# Variants of a minibinder against a Dolosigranulum pigrum plasmid recombination enzyme

The target was a plasmid recombination enzyme from Dolosigranulum pigrum, or possibly one domain of it.

Target sequence: MSHSILRVERRKNAMNWHAIEGHVERKTEDYSNKDIDHNRTHLNYDLINNKWPYYFQRIRERIADGYNGKRKIRSDAVRLVDGLVTNDESIFDDKSPEQVKQFFDDSLEFLKEKYGEKNIVYAKVHLDEKTPHMHFGFVPLTKDG

Starting binder sequence: QRFLTWSEIVEAAARVVARLKPRLEGLDSAAVVALPDRDGATPVASAPGRPPSEEDLERYRPRPDRQ

Folding the sequences together gives this model.
């Protein structure tokens, strides 16, 4: 039985944002993660562009641009939701690279429709582990309109 | 713009995943995994975003929203 998974997790702590960036962008060495095939990391690709290089900048700038509330934002407000789109290990074994790409392109389009294109601050497909998956993150503001 | 509630986030995720099911031939089901609130817990610098293991899927299987 094949199972698709959309995982969401609230991330309140900026140290977690930094750790997420390190993992998603392969910027930090994670010696405990033996699932990464470093010969395949060049196959990973971004689905969005953001003018800010660091995730914490993307988050701060999105809130500064989008939050119009009259009340001060609490220091403990959830500023990032970290997400993962993936499937059971074998579902992609009989799929072409084009079918895999189309699946994640569609996934991102549905996420943009529900959470808002401006609010999505990263989306990256990893092909260097056992099964293809897409990491994404968004600032949980209401979408425009 | 205001911040979304967790219930709004999870409900939207369920609608996204329902659309994913017809997009991948051979897929039997699609589900949301909403991880527990970590408020007050020690911050974790683990490798976030790894696919859930079978144990994670069983331990963190989403329950119906209590809204």
């Amino acid at each position: 039985m094949s199972h698709s998974i959309l995982r969401v997790e609230r991330r309140k702590n900026a140290m977690n944002w930094h750790a997420i960036e390190g993992h998603v962008e392969r910027k930090t060495e994670d010696y405990s993660n033996k699932d990464i095939d470093h010969n395949r990391t060049h196959l990973n690709y971004d689905l969005i562009n953001n003018k800010w290089p660091y995730y914490f900048q993307r988050i701060r700038e999105r809130i500064a641009d989008g939050y119009n509330g009259k009340r001060k934002i609490r220091s403990d407000a959830v500023r990032l939701v970290d997400g993962l789109v993936t499937n059971d290990e074998s579902i992609f074994d009989d799929k072409s690279p084009e079918q895999v790409k189309q699946f994640f392109d569609d996934s991102l389009e549905f996420l943009k429709e529900k959470y808002g294109e401006k609010n999505i601050v990263y989306a990256k497909v990893h092909l260097d582990e056992k099964t293809p998956h897409m990491h994404f993150g968004f600032v949980p503001l209401t979408k425009d309109g | 713009q205001r911040f979304l509630t967790w219930s709004e986030i999870v409900e939207a995720a369920a609608r996204v995943v329902a659309r994913l099911k017809p997009r991948l031939e051979g897929l039997d089901s699609a589900a949301v995994v909403a991880l527990p609130d970590r408020d007050g817990a020690t911050p974790v610098a683990s490798a976030p975003g790894r696919p859930p293991s079978e144990e994670d899927l069983e331990r963190y299987r989403p329950r119906p929203d209590r809204q």

All structures and changes in binding were predicted by computation, and none was confirmed by measurement.

## L27M/V32I

The sequence containing L27M/V32I was predicted to bind far more loosely than the starting design, which remained the incumbent (the best design so far). Binder loop residue Leu27 had rested against target Ser2, His3 and Ser4, while Val32, in the first strand, only grazed target Leu6. The variant could not be placed reliably, so its contacts offered no explanation.

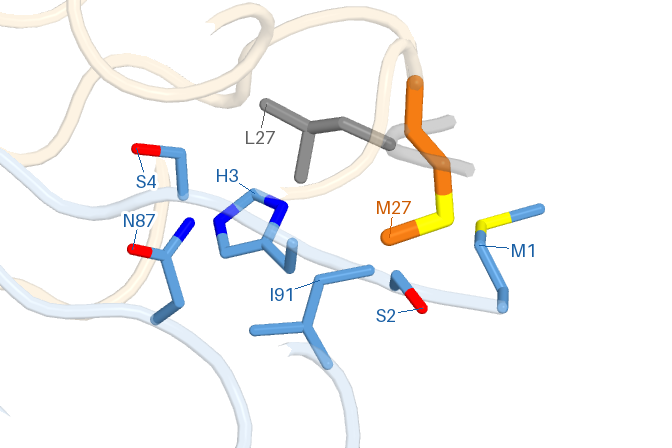
L27M, overlaid on the earlier pose near target Ser2, His3 and Ser4, with the old side chain gray, the new one orange and target residues blue. Dashes in these pictures mark polar contacts in a single prediction; some don't hold up in repeat predictions, and the text doesn't count them.

## T42V/A45G

Predicted binding improved after T42V/A45G, and this variant became the incumbent. In the binder's second strand, Thr42 had lacked a consistent partner, whereas the similarly shaped but nonpolar valine lay against target Asn16. Position 45 stayed peripheral, brushing target Ala19 before and Asn33 afterward. The valine contact may have helped, but neither change was tested alone.

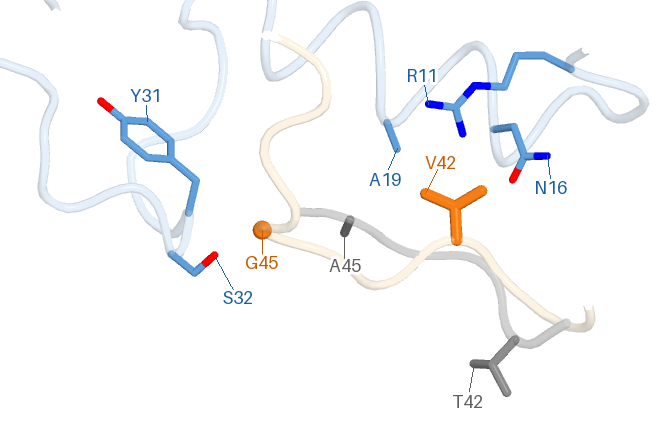
T42V/A45G near target Asn16 and Ala19, with the old binder overlaid on the new pose.

## L27A

The L27A variant was predicted to bind less tightly than the incumbent and was dropped. Where leucine had fitted against target Ser2, His3 and Ser4, alanine made only glancing contact with Ser2, Ser4, Asn87 and Ile91. A methyl group was probably too small to fill the space beside the target's N-terminus.

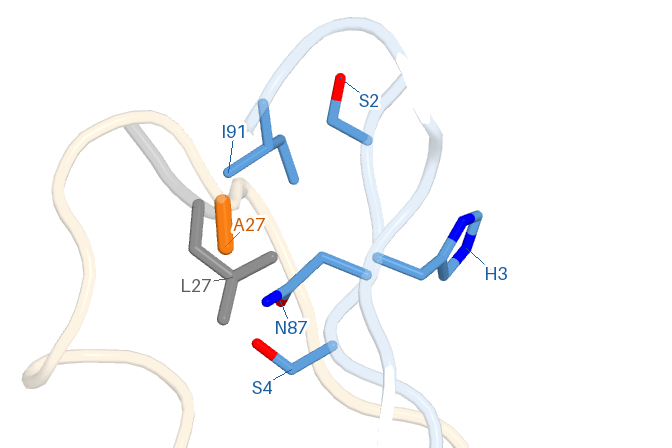
L27A with target Ser2, His3, Ser4, Asn87 and Ile91.

## L27F/L35R

The sequence containing L27F/L35R bound far more loosely in the prediction and was discarded. The binder moved, and Phe27 met target Asn87 and Ile91 instead of the N-terminal residues. Binder Leu35 had contacted target Arg7 and Glu9 and formed backbone hydrogen bonding with Val8; arginine kept none of this. Either the rigid ring or the disrupted strand pairing could have been responsible.

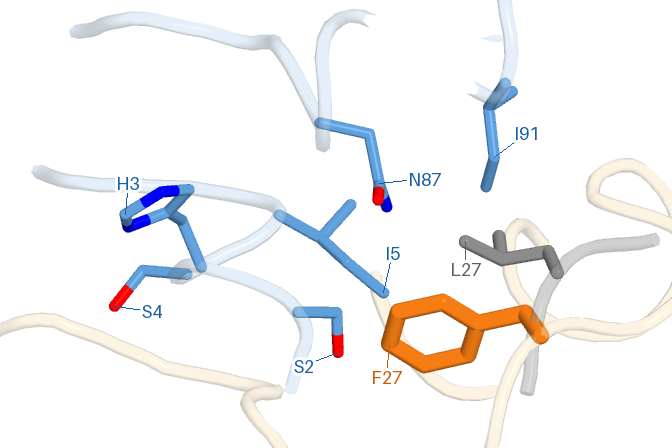
L27F with target Ser2, His3, Ser4, Asn87 and Ile91.

## G45A/E54D

Predicted binding deteriorated after G45A/E54D, so the incumbent was kept. Restoring alanine at binder position 45 left no consistent target contact there. In the second helix, the previously unengaged Glu54 became an aspartate near target Glu89, a potentially repulsive pairing. Binder Val42 also lost target Asn16, and binder Arg38 lost its salt bridge to target Glu9.

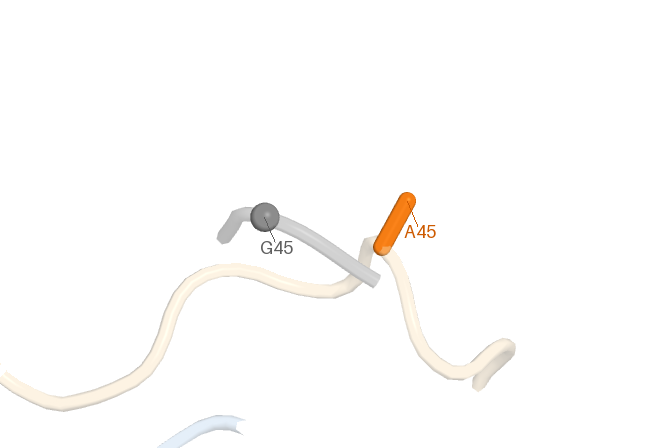
G45A, with the old binder overlaid on the new pose and no target residue close enough to be drawn.

## R2N/L35I

The R2N/L35I variant was predicted to bind about as tightly as the incumbent and was not adopted. Binder Asn2 preserved the backbone pairing with target Thr142 and also reached Tyr67 and Gly145. Binder Ile35 kept the leucine's contacts and extended backbone bonding to target Arg10. Both positions may have been tolerant because their main-chain interactions survived.

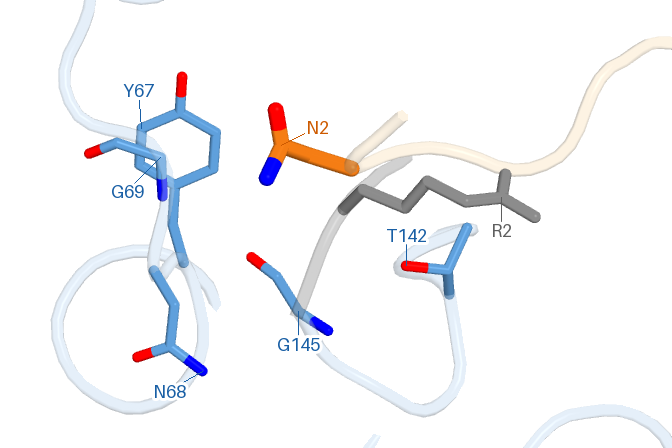
R2N with target Tyr67, Thr142 and Gly145.

## A12G/V16L

The sequence containing A12G/V16L was predicted to bind far more loosely and was set aside. In the binder's first helix, Ala12 had sat against target Tyr115, which glycine scarcely reached. Leu16 retained the valine's contacts with target Leu6, Phe110 and Leu111 but lost Lys114. Glycine tends to destabilize helices, and the larger leucine may have fitted poorly, though the effects were not separated.

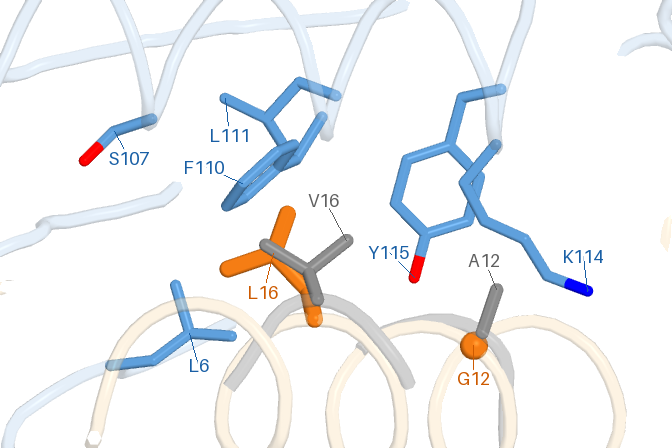
A12G/V16L with target Leu6, Phe110, Leu111, Lys114 and Tyr115.

## L27Y/P36Y

Modelled binding deteriorated sharply after L27Y/P36Y, and the incumbent stood. In an altered pose, binder Tyr27 left the target's N-terminus for Ile91. Binder Pro36 had only skimmed target Glu9, whereas Tyr36 contacted Arg7 and Glu9 and paired with the Val8 and Arg10 backbone. These gains evidently did not compensate. Leucine seemed to suit position 27 in this arrangement, although only alanine had been tested there alone.

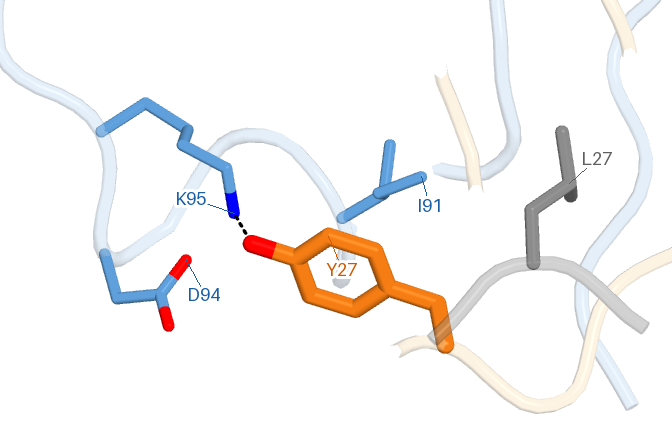
L27Y near target Ile91, Asp94 and Lys95, with the old binder overlaid on the new pose.

## A12E/R19E

The A12E/R19E variant was predicted to bind far less tightly than the incumbent and was dropped. Binder Glu12 contacted target Lys114 as well as Tyr115, and the binder repositioned. Glu19 still lay against target Phe110 but lost the arginine's salt bridge to Glu113. Reversing that charge was plausibly costly, and position 12 may also have preferred a small nonpolar side chain.

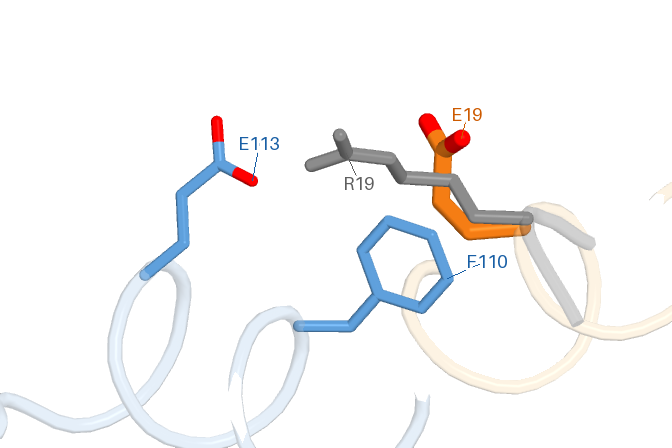
R19E with target Phe110 and Glu113.

## R19H/S29H

The sequence containing R19H/S29H bound more loosely in the prediction and was not kept. Binder His19 preserved contact with target Phe110 but not the bridge to Glu113. In the binder loop, His29 maintained backbone bonding to target Ser2 and Ser4 and added contact with Met1 and His3. The lost bridge was the likelier cause, since histidine is shorter than arginine and mostly uncharged.

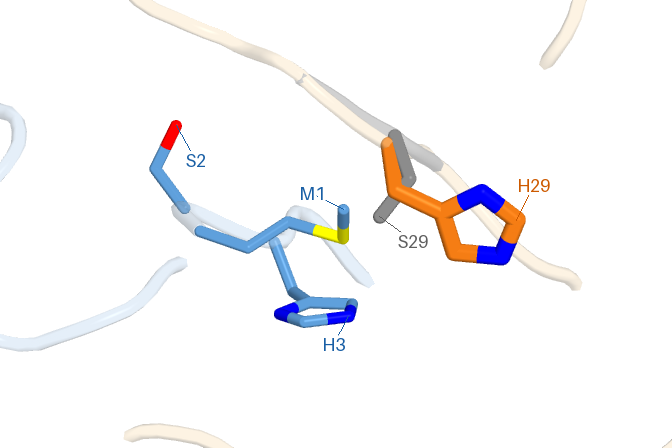
S29H with target Met1, Ser2 and His3.

## P43T

Predicted binding improved after P43T, which gave the new incumbent. Pro43, in the binder's second strand, had been unengaged, and threonine only brushed target Ile5, Leu6 and Arg7. The pose changed, however: binder Val17 gained target Ser4 and Ile5, and binder Lys21 hydrogen-bonded to the target Ser2 backbone.

From this design onward, the second strand lay along the target's N-terminal strand, where the first had originally paired. Proline lacks a backbone NH, whereas threonine favors sheets, so the change probably made this segment a better pairing partner.

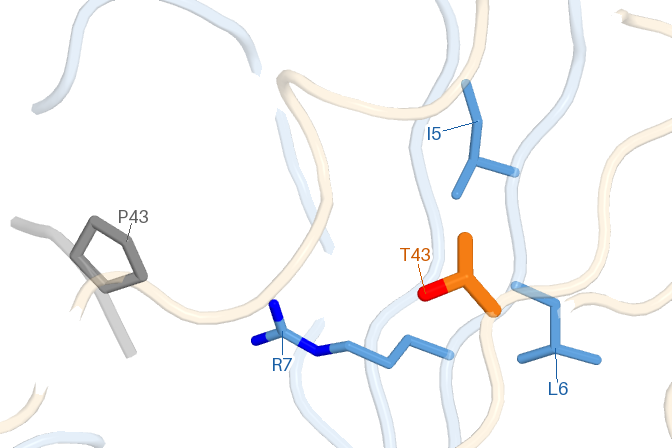
P43T near target Ile5, Leu6 and Arg7, with the old binder overlaid on the new pose.

## A47V

The A47V variant was predicted to bind far less tightly than the incumbent and was discarded. At the end of the binder's second strand, alanine had contacted target Met1; valine met His3 instead. Binder Lys21 lost its packing against target Ser2 and His3, and binder Val17 lost target Ile5. The branched side chain may have crowded the target's N-terminus away from the helix.

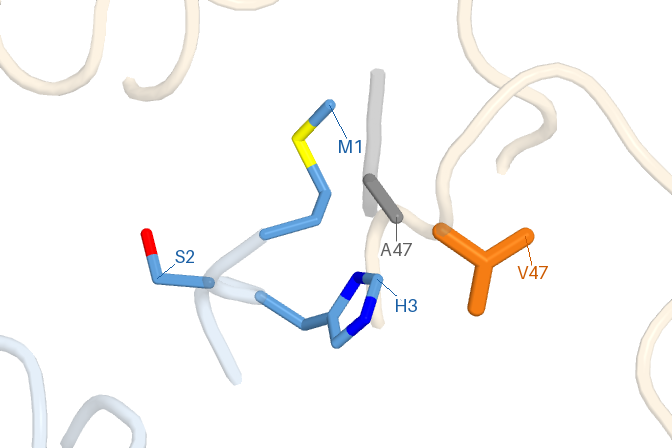
A47V with target Met1, Ser2 and His3.

## R19I/R59L

The sequence containing R19I/R59L was predicted to bind more loosely, leaving the incumbent in place. Binder Ile19 touched target Phe110 but could not bridge to Glu113, again suggesting that the positive charge mattered. In the second helix, Leu59 gave up the arginine's marginal contact with target Asp88, and neighboring Tyr60 lost its backbone hydrogen bond to target Arg7.

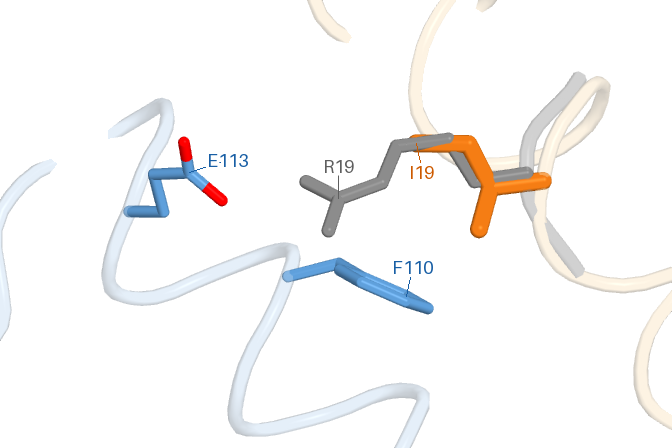
R19I with target Phe110 and Glu113.

## R15E/R63L

Predicted binding remained comparable after R15E/R63L, and the pair was not carried forward. In the binder's first helix, Glu15 turned an encounter between positive charges into a salt bridge with target Lys114. Meanwhile, binder Leu63 forfeited the arginine's bridge to target Asp35. The effects may have cancelled, or both may have been small.

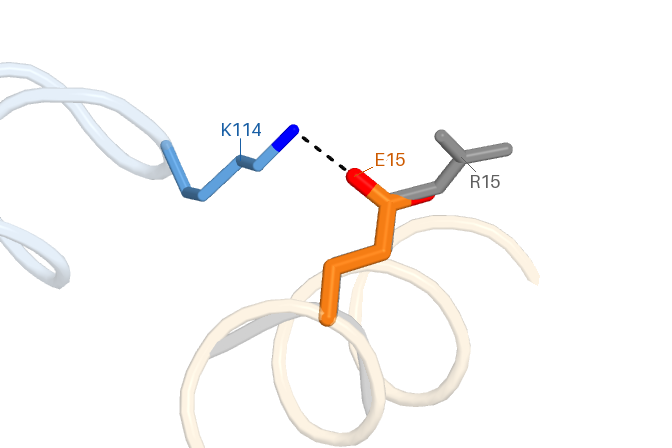
R15E with target Lys114.

## V44I/S46A

The V44I/S46A variant was predicted to bind more tightly than the incumbent and replaced it. Binder positions 44 and 46 kept their backbone pairing with target Leu6 and Ser4, respectively. Farther away, binder Gln1 gained target Gly66 and Leu141, while binder Arg63 lost target Asp35. The more hydrophobic side chains may have stabilized the strand, but local contacts did not explain the gain.

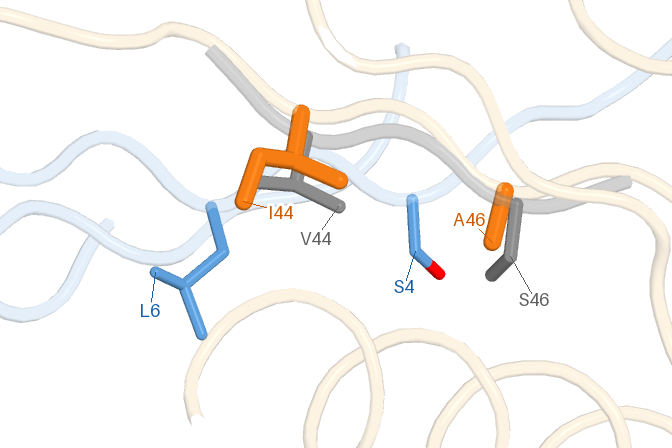
V44I/S46A with target Ser4 and Leu6.

## F3D/A46T

The sequence containing F3D/A46T bound far more loosely in the prediction and was dropped. Binder loop residue Phe3 had nestled among target Tyr67, Ile73, Pro140 and Leu141. Aspartate traded this for a hydrogen bond to Tyr67 and a salt bridge to Arg71, probably a poor substitute for nonpolar burial. Binder Thr46 also lost the backbone pairing with target Ser4, so either change could have contributed.

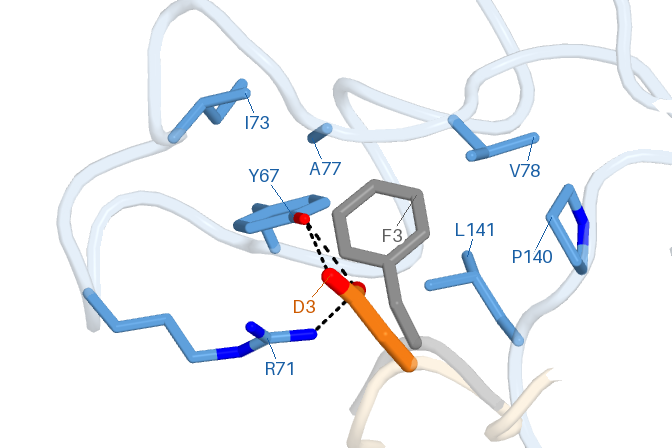
F3D with target Tyr67, Arg71, Ile73, Pro140 and Leu141.

## V17R/I44W

Predicted binding deteriorated sharply after V17R/I44W, and the incumbent was retained. Binder Val17 had lain against target Ser4, Ile5 and Leu6, and binder Ile44 had paired with the Leu6 backbone. No dependable complex emerged for the variant. A long charged side chain and a bulky ring may have overfilled this region, but there were no contacts to confirm it.

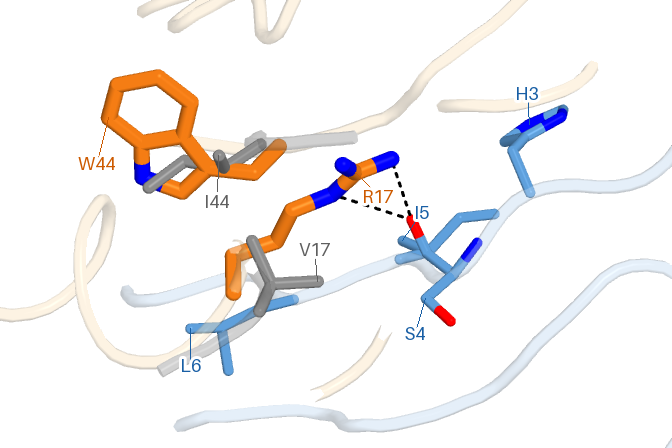
V17R/I44W with target His3, Ser4, Ile5 and Leu6.

## Final design and target preferences

The best design overall was the V44I/S46A variant, carrying T42V/P43T/V44I/A45G/S46A relative to the start. It was predicted to bind far more tightly than the starting design, with a confidently modelled interface.

Final binder sequence: QRFLTWSEIVEAAARVVARLKPRLEGLDSAAVVALPDRDGAVTIGAAPGRPPSEEDLERYRPRPDRQ

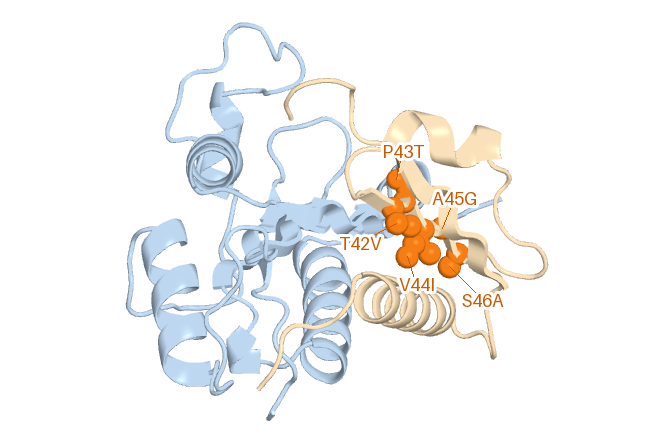
The whole final complex, with the target pale blue, the binder pale orange and side chains differing from the start as orange spheres.

The predictions favored a binder strand paired with the target's N-terminal strand, with binder Gly40, Val42, Ile44 and Ala46 bonding to the backbone of target Arg10, Val8, Leu6 and Ser4. Every retained change lay in this strand. Threonine was preferred to proline at position 43, and alanine to valine at 47.

Along the binder's first helix, the models favored nonpolar side chains: Ile9 and Ala12 at target Tyr115, Val16 and Val17 around target Leu6, and Leu20 and Leu24 at target Phe103. Binder Arg19 and Arg23 complemented target Glu113, Asp106 and Glu109. At the binder's N-terminus, Phe3 occupied the patch around target Tyr67 and Ile73, while Arg2 and Leu4 paired with the target Thr142 and Pro140 backbone.

The predictions argued against extra bulk beside the target's N-terminal strand, loss of the positive charge at binder position 19, glycine or glutamate at 12, and an acidic residue at 3. Apart from the bulk at position 47, these cautions rested on paired changes and were correspondingly less certain.